# Side-chain preferences of a minibinder against ferrous iron transporter B

The target is ferrous iron transporter B from Enterobacterales.

Target sequence: MKKQLHALALLSVISGAAVSTANAADGTIQFNGEIIDAACTVSPASASQTVTLGQVSDNAFAAQGDTAGATAFQIDLTSCPATVTSATVKFDGTAYQGDNSALELTQGAGVATGVGIQIRNADNSVLPLFTPSQSITLSQAGTNTLKFNAAYVAKAATVTAGPANATATFSVVYN

Starting binder sequence: SKYPIVIMPKSSEDFLKSLLKKYGLNPSEKTIRKMYAEFKKNQGIKSVKNYEKEFEKFKIMLEVIKKELQ

Backbone model:
């Protein structure tokens, strides 16, 4: 006496799982670094500063990439310990439409359009957001100065007038 | 990022200085929101997409200008 099992033959529906081939070996990431006792002191004037751009007409911008209102500013470092020999600066902020070469203006109805803010190294080369600047060699004596420029930059063929304020932060990176 | 930097036209800087003279150097949060409303009106800003994010940027701008006056 054997009971017949009704086997329903189910057609296997292969669920379309995208096969992600995980190629390659397992990898390792080594994090190397040191917490140091001291860094240079950012001068009080540099630790919180305003860069005031000059008067800029929308007529200054004939084409994308045109700049206007270039204004020098600097970051001063003092009391540098002997353990650090060079420094760079990194500026962080909101990128203009994902373009790290320009800082986005503070947004609102009526804000200037088609324009961002370009930060430059002392030699006027573009310094993108999240990117280390050109470096200086540090001296333990006196003030160590990193020089920059800021300018409005046209990001579109047409720039409209309006408020043109922005904020960023900076950090000093030692080597 | 540890150190704020504010970039603005001279006219915006002058207006923020005038707000600090009008309301004092240590305004309450409520007063700062009033100052922000006046700033937006001066700048022709009628509305903002993310009020709290833009207000935090305004507070940073105001603090930087306050330090320049001290």

All structures and binding effects described here are computed, and none has been measured.

## The binder's strand and the adjoining helix

The first mutant has serine in place of binder Pro9, a loop residue resting on target Ala164, and glutamate in place of Ala37, which has no lasting target contact. The result is a predicted gain, and this mutant becomes the reference, the design on which further substitutions are made. The Ser9 backbone hydrogen-bonds to target Asn165, while Glu37 stays off the interface. Removing the proline ring may free the loop to make this bond, although the two effects cannot be separated.

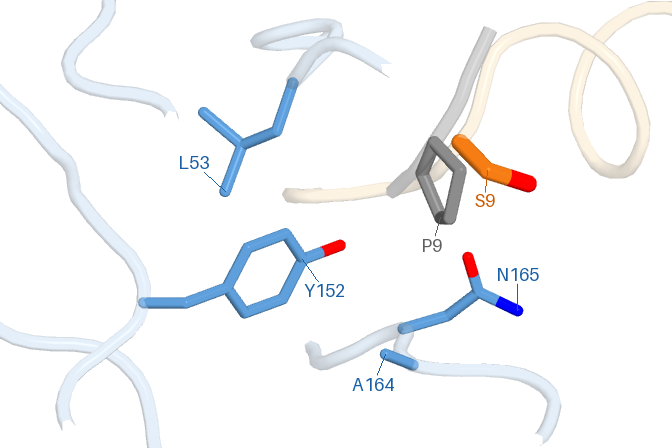
Serine in place of binder Pro9 near target Leu53, Tyr152, Ala164 and Asn165, with the old side chain gray, the new one orange and target residues blue. Each close-up shows one of several predicted models, with close polar atoms joined by dashes; the text goes by what most predictions agree on, which may be fewer bonds.

Valine in place of binder Ile5 is paired with glutamine in place of Glu54. Ile5 reaches from the strand into a largely hydrophobic target pocket that includes Val51, Phe73, Phe91 and Phe170, and Glu54 hydrogen-bonds to the backbone of target Gln107. The modelled interaction gets much weaker. Gln54 preserves the glutamate's contacts, but Val5 packs only against target Gln49 and Phe170, making an underfilled pocket the likelier cause.

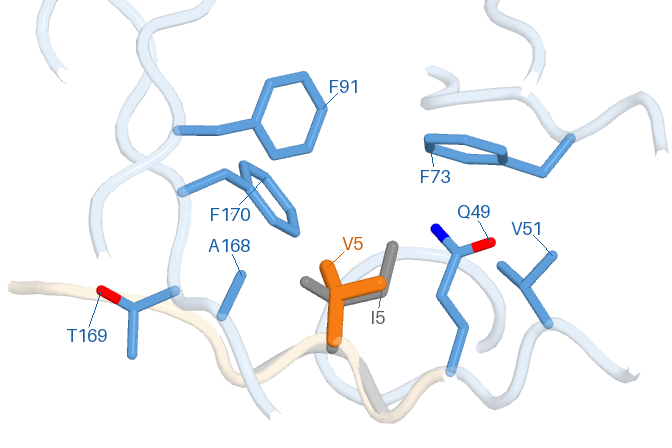
Valine in place of binder Ile5, among target residues including Val51, Phe73, Phe91 and Phe170.

Arginine in place of binder Lys10 alters a first-helix residue lying against target Thr52. It is predicted to be severely damaging. No reliable bound arrangement emerges, so contacts cannot explain why a substitution that keeps the charge costs so much.

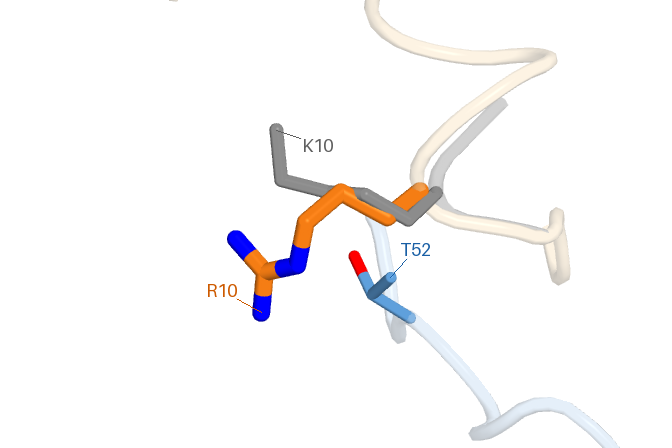
Arginine in place of binder Lys10 near target Thr52, with the mutant laid onto the reference pose.

The next mutant carries glutamate in place of binder Ser11, which makes no persistent target contact. This is computed to be favorable and is carried into the reference. Glu11 only grazes target Gln55, too little to explain the gain; glutamate's greater tendency to form helices may contribute.

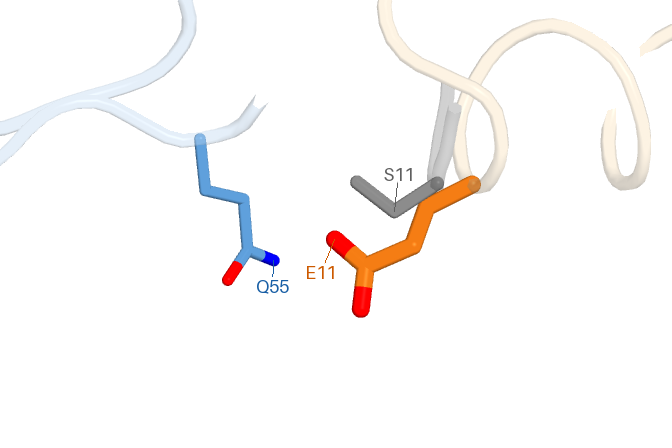
Glutamate in place of binder Ser11, beside target Gln55.

On the binder's strand, phenylalanine in place of Ile7 comes with leucine in place of Met8. Ile7 touches target Leu53 and Ala166, while Met8 rests on target Asn165 and pairs its backbone with Val51. Together the substitutions are predicted to stabilize the complex, and both enter the reference. Phe7 keeps the old contacts and extends to target Val51, Phe73, Leu103, Ile117, Ile119 and Ala150. Leu8 adds contact with target Thr50 and a backbone hydrogen bond to Leu53. Fuller hydrophobic burial, better strand pairing or both could account for the gain.

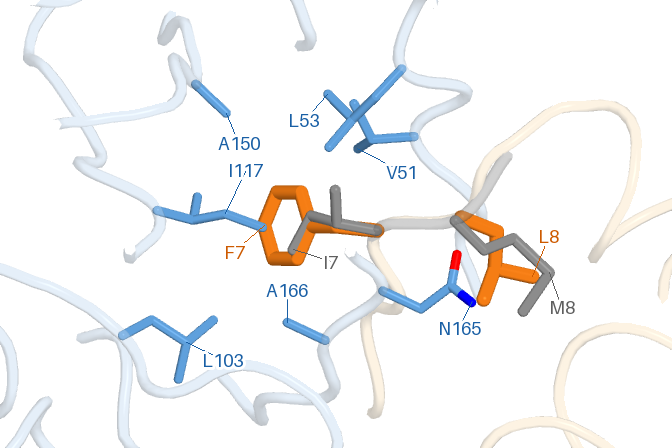
Phenylalanine and leucine in place of binder Ile7 and Met8, with target Val51, Leu53, Leu103, Ile117, Ala150, Asn165 and Ala166.

## The paired strands and the helix beside them

Alanine in place of binder Val64 shortens a third-helix side chain that sits on target Gln49. A predicted loss follows. Ala64 merely brushes target Ser48 and Thr50, and binder Glu68 loses its hydrogen bond to target Thr50. A methyl group is probably too small to seat the helix here.

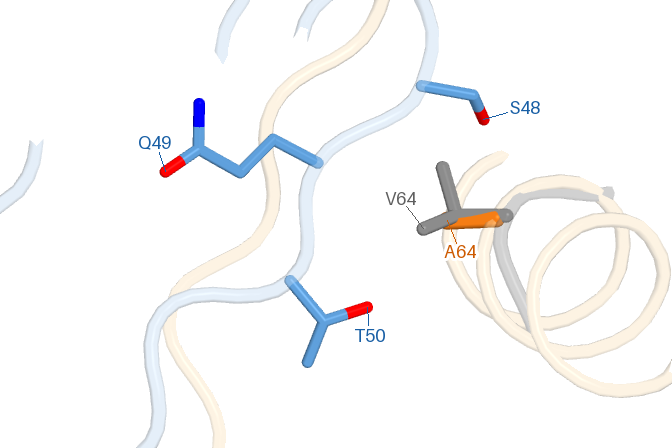
Alanine in place of binder Val64, near target Ser48, Gln49 and Thr50.

Another mutant combines proline in place of binder Val6 with arginine in place of Lys46. The Val6 backbone hydrogen-bonds to target Gln49 and Val51, and that of Lys46 to target Ala109. The pair is predicted to destabilize the complex greatly, and the binder cannot be placed with confidence. Proline is the likelier culprit, since it lacks the amide hydrogen used in strand pairing, but arginine is not tested alone.

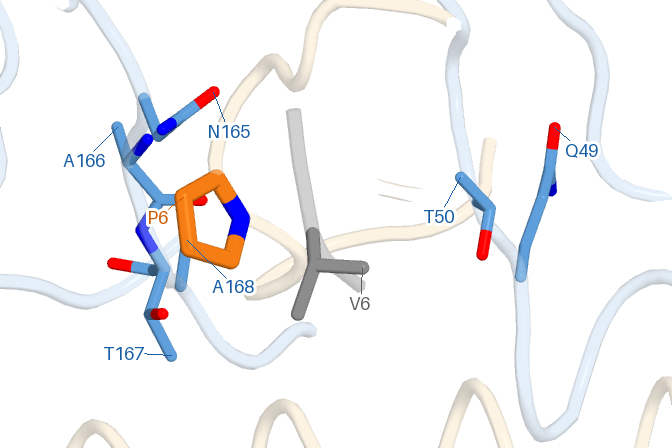
Proline in place of binder Val6, laid onto the reference pose near target Gln49, Thr50 and Asn165 to Ala168.

Proline in place of binder Tyr3 is tried with tryptophan in place of Phe7. Tyr3 touches target Val42, Ala47 and Phe170 and pairs with the Phe170 backbone; Phe7 occupies the pocket around target Leu103 and Ile117. The predicted loss is large, and no dependable pose is found. Proline may disrupt pairing at the strand's end, tryptophan may overfill the pocket, or both.

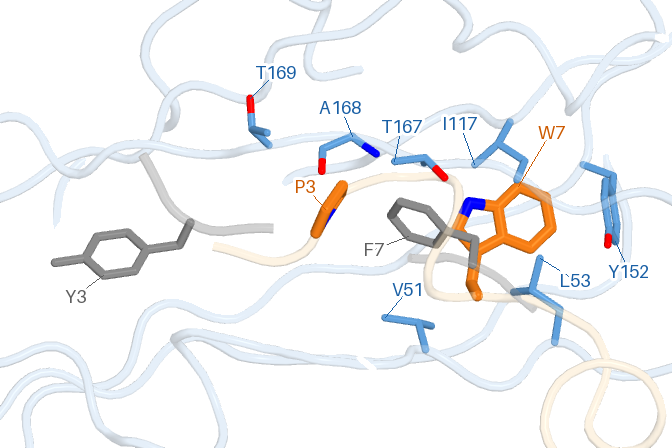
Tryptophan and proline in place of binder Phe7 and Tyr3, laid onto the reference pose with target residues including Val51, Leu53, Ile117 and Tyr152.

## The binder's loop and third helix

Lysine in place of binder Glu11, which has no stable target contact in the reference, accompanies aspartate in place of Ser47, whose backbone hydrogen-bonds to target Ala109. The combination is predicted to be tolerated, with little change, and the reference stands. Lys11 stays free of the target, while Asp47 loses the bond and only skims target Gly108 and Ala109. Neither that bond nor a negative charge at binder position 11 appears essential.

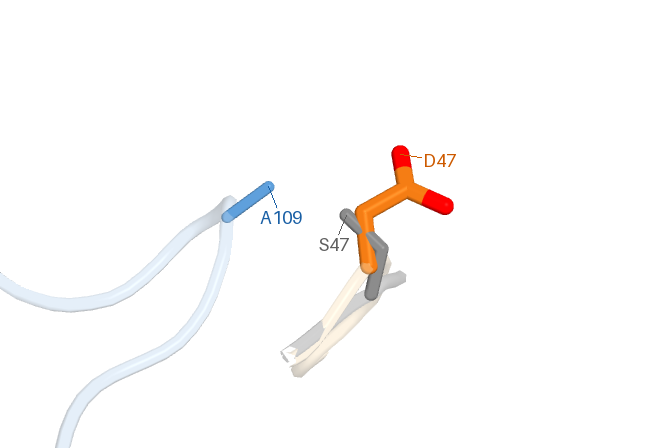
Aspartate in place of binder Ser47, beside target Ala109.

Leucine in place of binder Val48 enlarges a loop residue in marginal contact with target Gln107 and Gly108. This is computed to be highly unfavorable. Leu48 finds no lasting contact, binder Ile45 leaves target Gly108, and hydrogen bonds from binder Glu54 to target Gln107 and from binder Pro4 to target Gln49 disappear. Valine may therefore act indirectly, by shaping the loop.

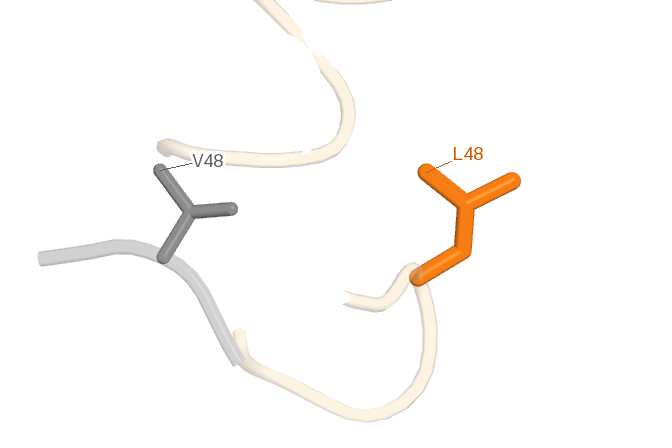
Leucine in place of binder Val48, with the old binder laid onto the new pose and no target residue close enough to draw.

In the binder's third helix, serine in place of Ile60 is combined with threonine in place of Glu68. Ile60 leans on target Thr167, and Glu68 hydrogen-bonds to target Thr50. The modelled interaction is about as strong as before, and neither substitution is kept. Both new residues retain only faint contact with those threonines, suggesting that the original interactions are dispensable.

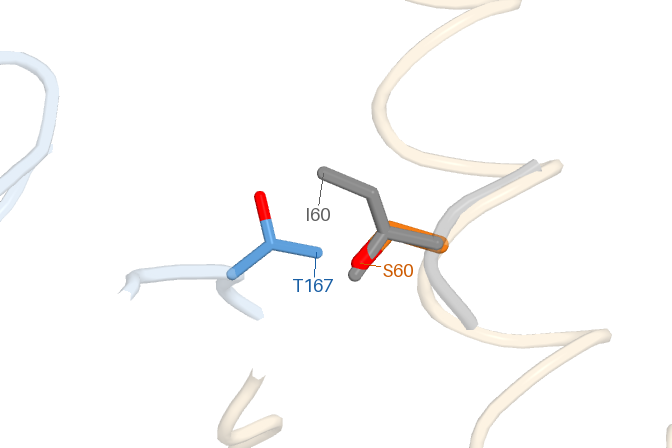
Serine in place of binder Ile60, beside target Thr167.

Serine in place of binder Ile60 then recurs with leucine in place of Ser47, altering the residues that meet target Thr167 and Ala109, respectively. Here the prediction is a large loss. The binder shifts, Leu47 lies loosely near target Pro163 and Asn165, Ser60 is out of steady contact, and binder Pro4 no longer pairs with target Gln49. Because Ser60 is tolerated in the preceding mutant, suspicion falls on leucine, alone or in this combination. The loop may accept small polar residues at position 47 more readily than a bulky hydrophobic one.

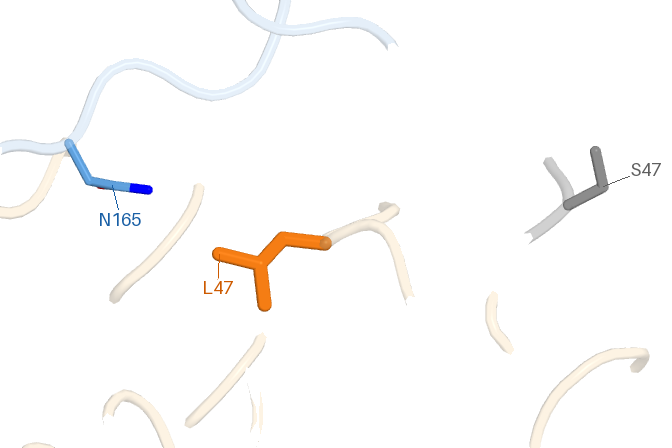
Leucine in place of binder Ser47 near target Asn165, with the old binder laid onto the new pose.

## The hydrophobic pockets

Leucine in place of binder Phe7 removes the aromatic ring from the pocket lined by target Leu53, Leu103, Ile117 and their neighbors. Predicted binding hardly changes, and the reference keeps phenylalanine. Leu7 reaches less of the pocket but still meets target Val51, Leu53, Ile117 and Ala166. The ring thus seems optional, and its extra contacts cannot simply be credited with the earlier gain.

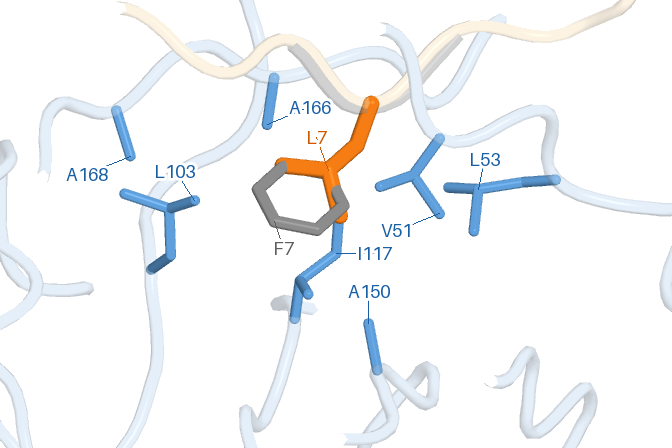
Leucine in place of binder Phe7, among target residues including Val51, Leu53, Leu103, Ile117 and Ala166.

Leucine in place of binder Ile5 changes the branching of the side chain held among target Val51, Phe73, Phe91 and Phe170. It is computed to be roughly neutral and is not retained. Leu5 touches target Gln49, Phe73 and Phe91. Valine misses both of these rings, so reaching them may matter more than exact shape.

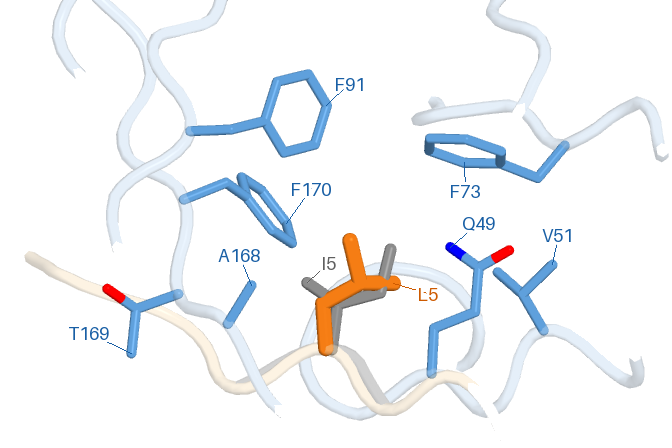
Leucine in place of binder Ile5, with target residues including Gln49, Phe73, Phe91 and Phe170.

## The surface around target Thr50 and Asn165

Valine in place of binder Leu8, which lies against target Thr50 and Asn165, is joined by isoleucine in place of Val64, which touches target Gln49. The modelled interaction gets weaker. Val8 keeps its backbone bonds but loses target Thr50, whereas Ile64 spreads across target Ser48, Gln49 and Thr50. Binder Phe7 also loses packing against target Leu53 and Ala166, so either substitution may disturb how the strand sits.

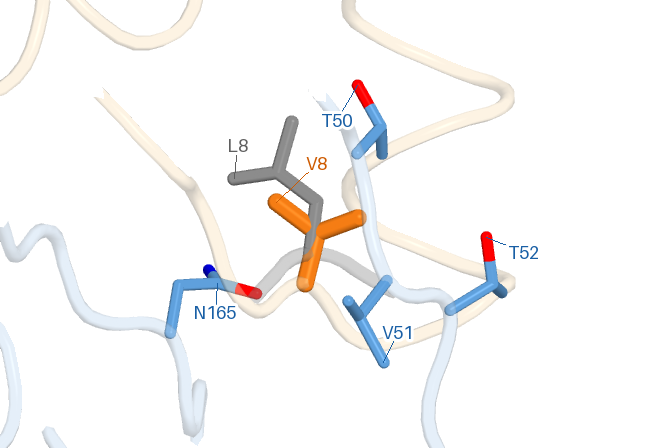
Valine in place of binder Leu8, near target Thr50, Val51, Thr52 and Asn165.

Aspartate in place of binder Gln43 is tested with proline in place of Glu63. Gln43 rests on target Pro163 and hydrogen-bonds to Asn165, while Glu63 scarcely reaches target Ser48. The pair is predicted to be very damaging. Neither new residue holds a target contact, and several contacts along the binder's strand are lost. Aspartate may be too short for the hydrogen bond, and proline probably distorts the third helix; their shares are unknown.

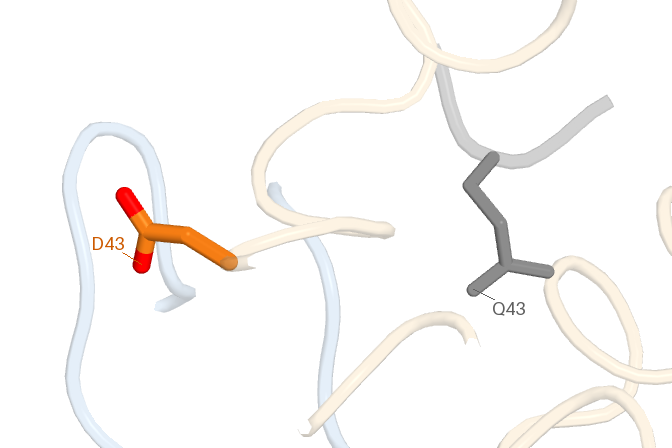
Aspartate in place of binder Gln43, with the old binder laid onto the new pose and no target residue near enough to draw.

Glutamine in place of binder Leu8 comes with serine in place of Met61. Leu8 covers target Thr50 and Asn165, and Met61 lightly touches target Thr106, Asn165 and Thr167. This mutant is computed to be strongly unfavorable and yields no trustworthy pose. Making both positions polar may remove hydrophobic packing near target Asn165, though there are no contacts to confirm this.

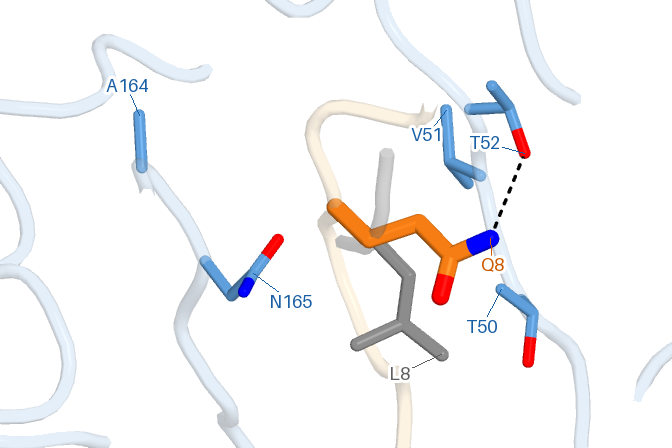
Glutamine in place of binder Leu8, laid onto the reference pose with target Thr50, Val51, Thr52, Ala164 and Asn165.

## The interface as a whole

The best design overall is the reference carrying Phe7, Leu8, Ser9, Glu11 and Glu37, a large predicted gain over the starting binder.

Final binder sequence: SKYPIVFLSKESEDFLKSLLKKYGLNPSEKTIRKMYEEFKKNQGIKSVKNYEKEFEKFKIMLEVIKKELQ

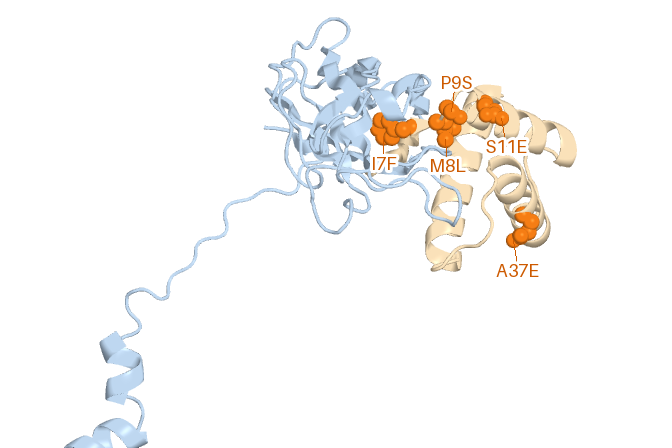
The final complex, with the target pale blue, the binder pale orange and side chains that differ from the start as orange spheres.

The predictions favor a binder whose residues 3 to 8 form a strand, paired with target Gln49 to Leu53 on one edge and Ala166 to Phe170 on the other. Its buried side chains should be hydrophobic and long enough for their pockets: isoleucine or leucine at position 5, and phenylalanine or leucine at 7. Leucine is the best-supported choice at binder position 8, followed by serine at 9 and a helix-forming residue at 11.

Around the strand, the predictions favor keeping binder Lys10, Val48 and Val64, and probably Gln43 and a small polar residue at 47, while positions 60 and 68 appear more permissive. They argue against arginine at 10, leucine at 48 and alanine at 64. With less certainty, because these substitutions come in pairs, they also disfavor proline at 3, 6 or 63, valine at 5, tryptophan at 7, valine or glutamine at 8, and leucine at 47.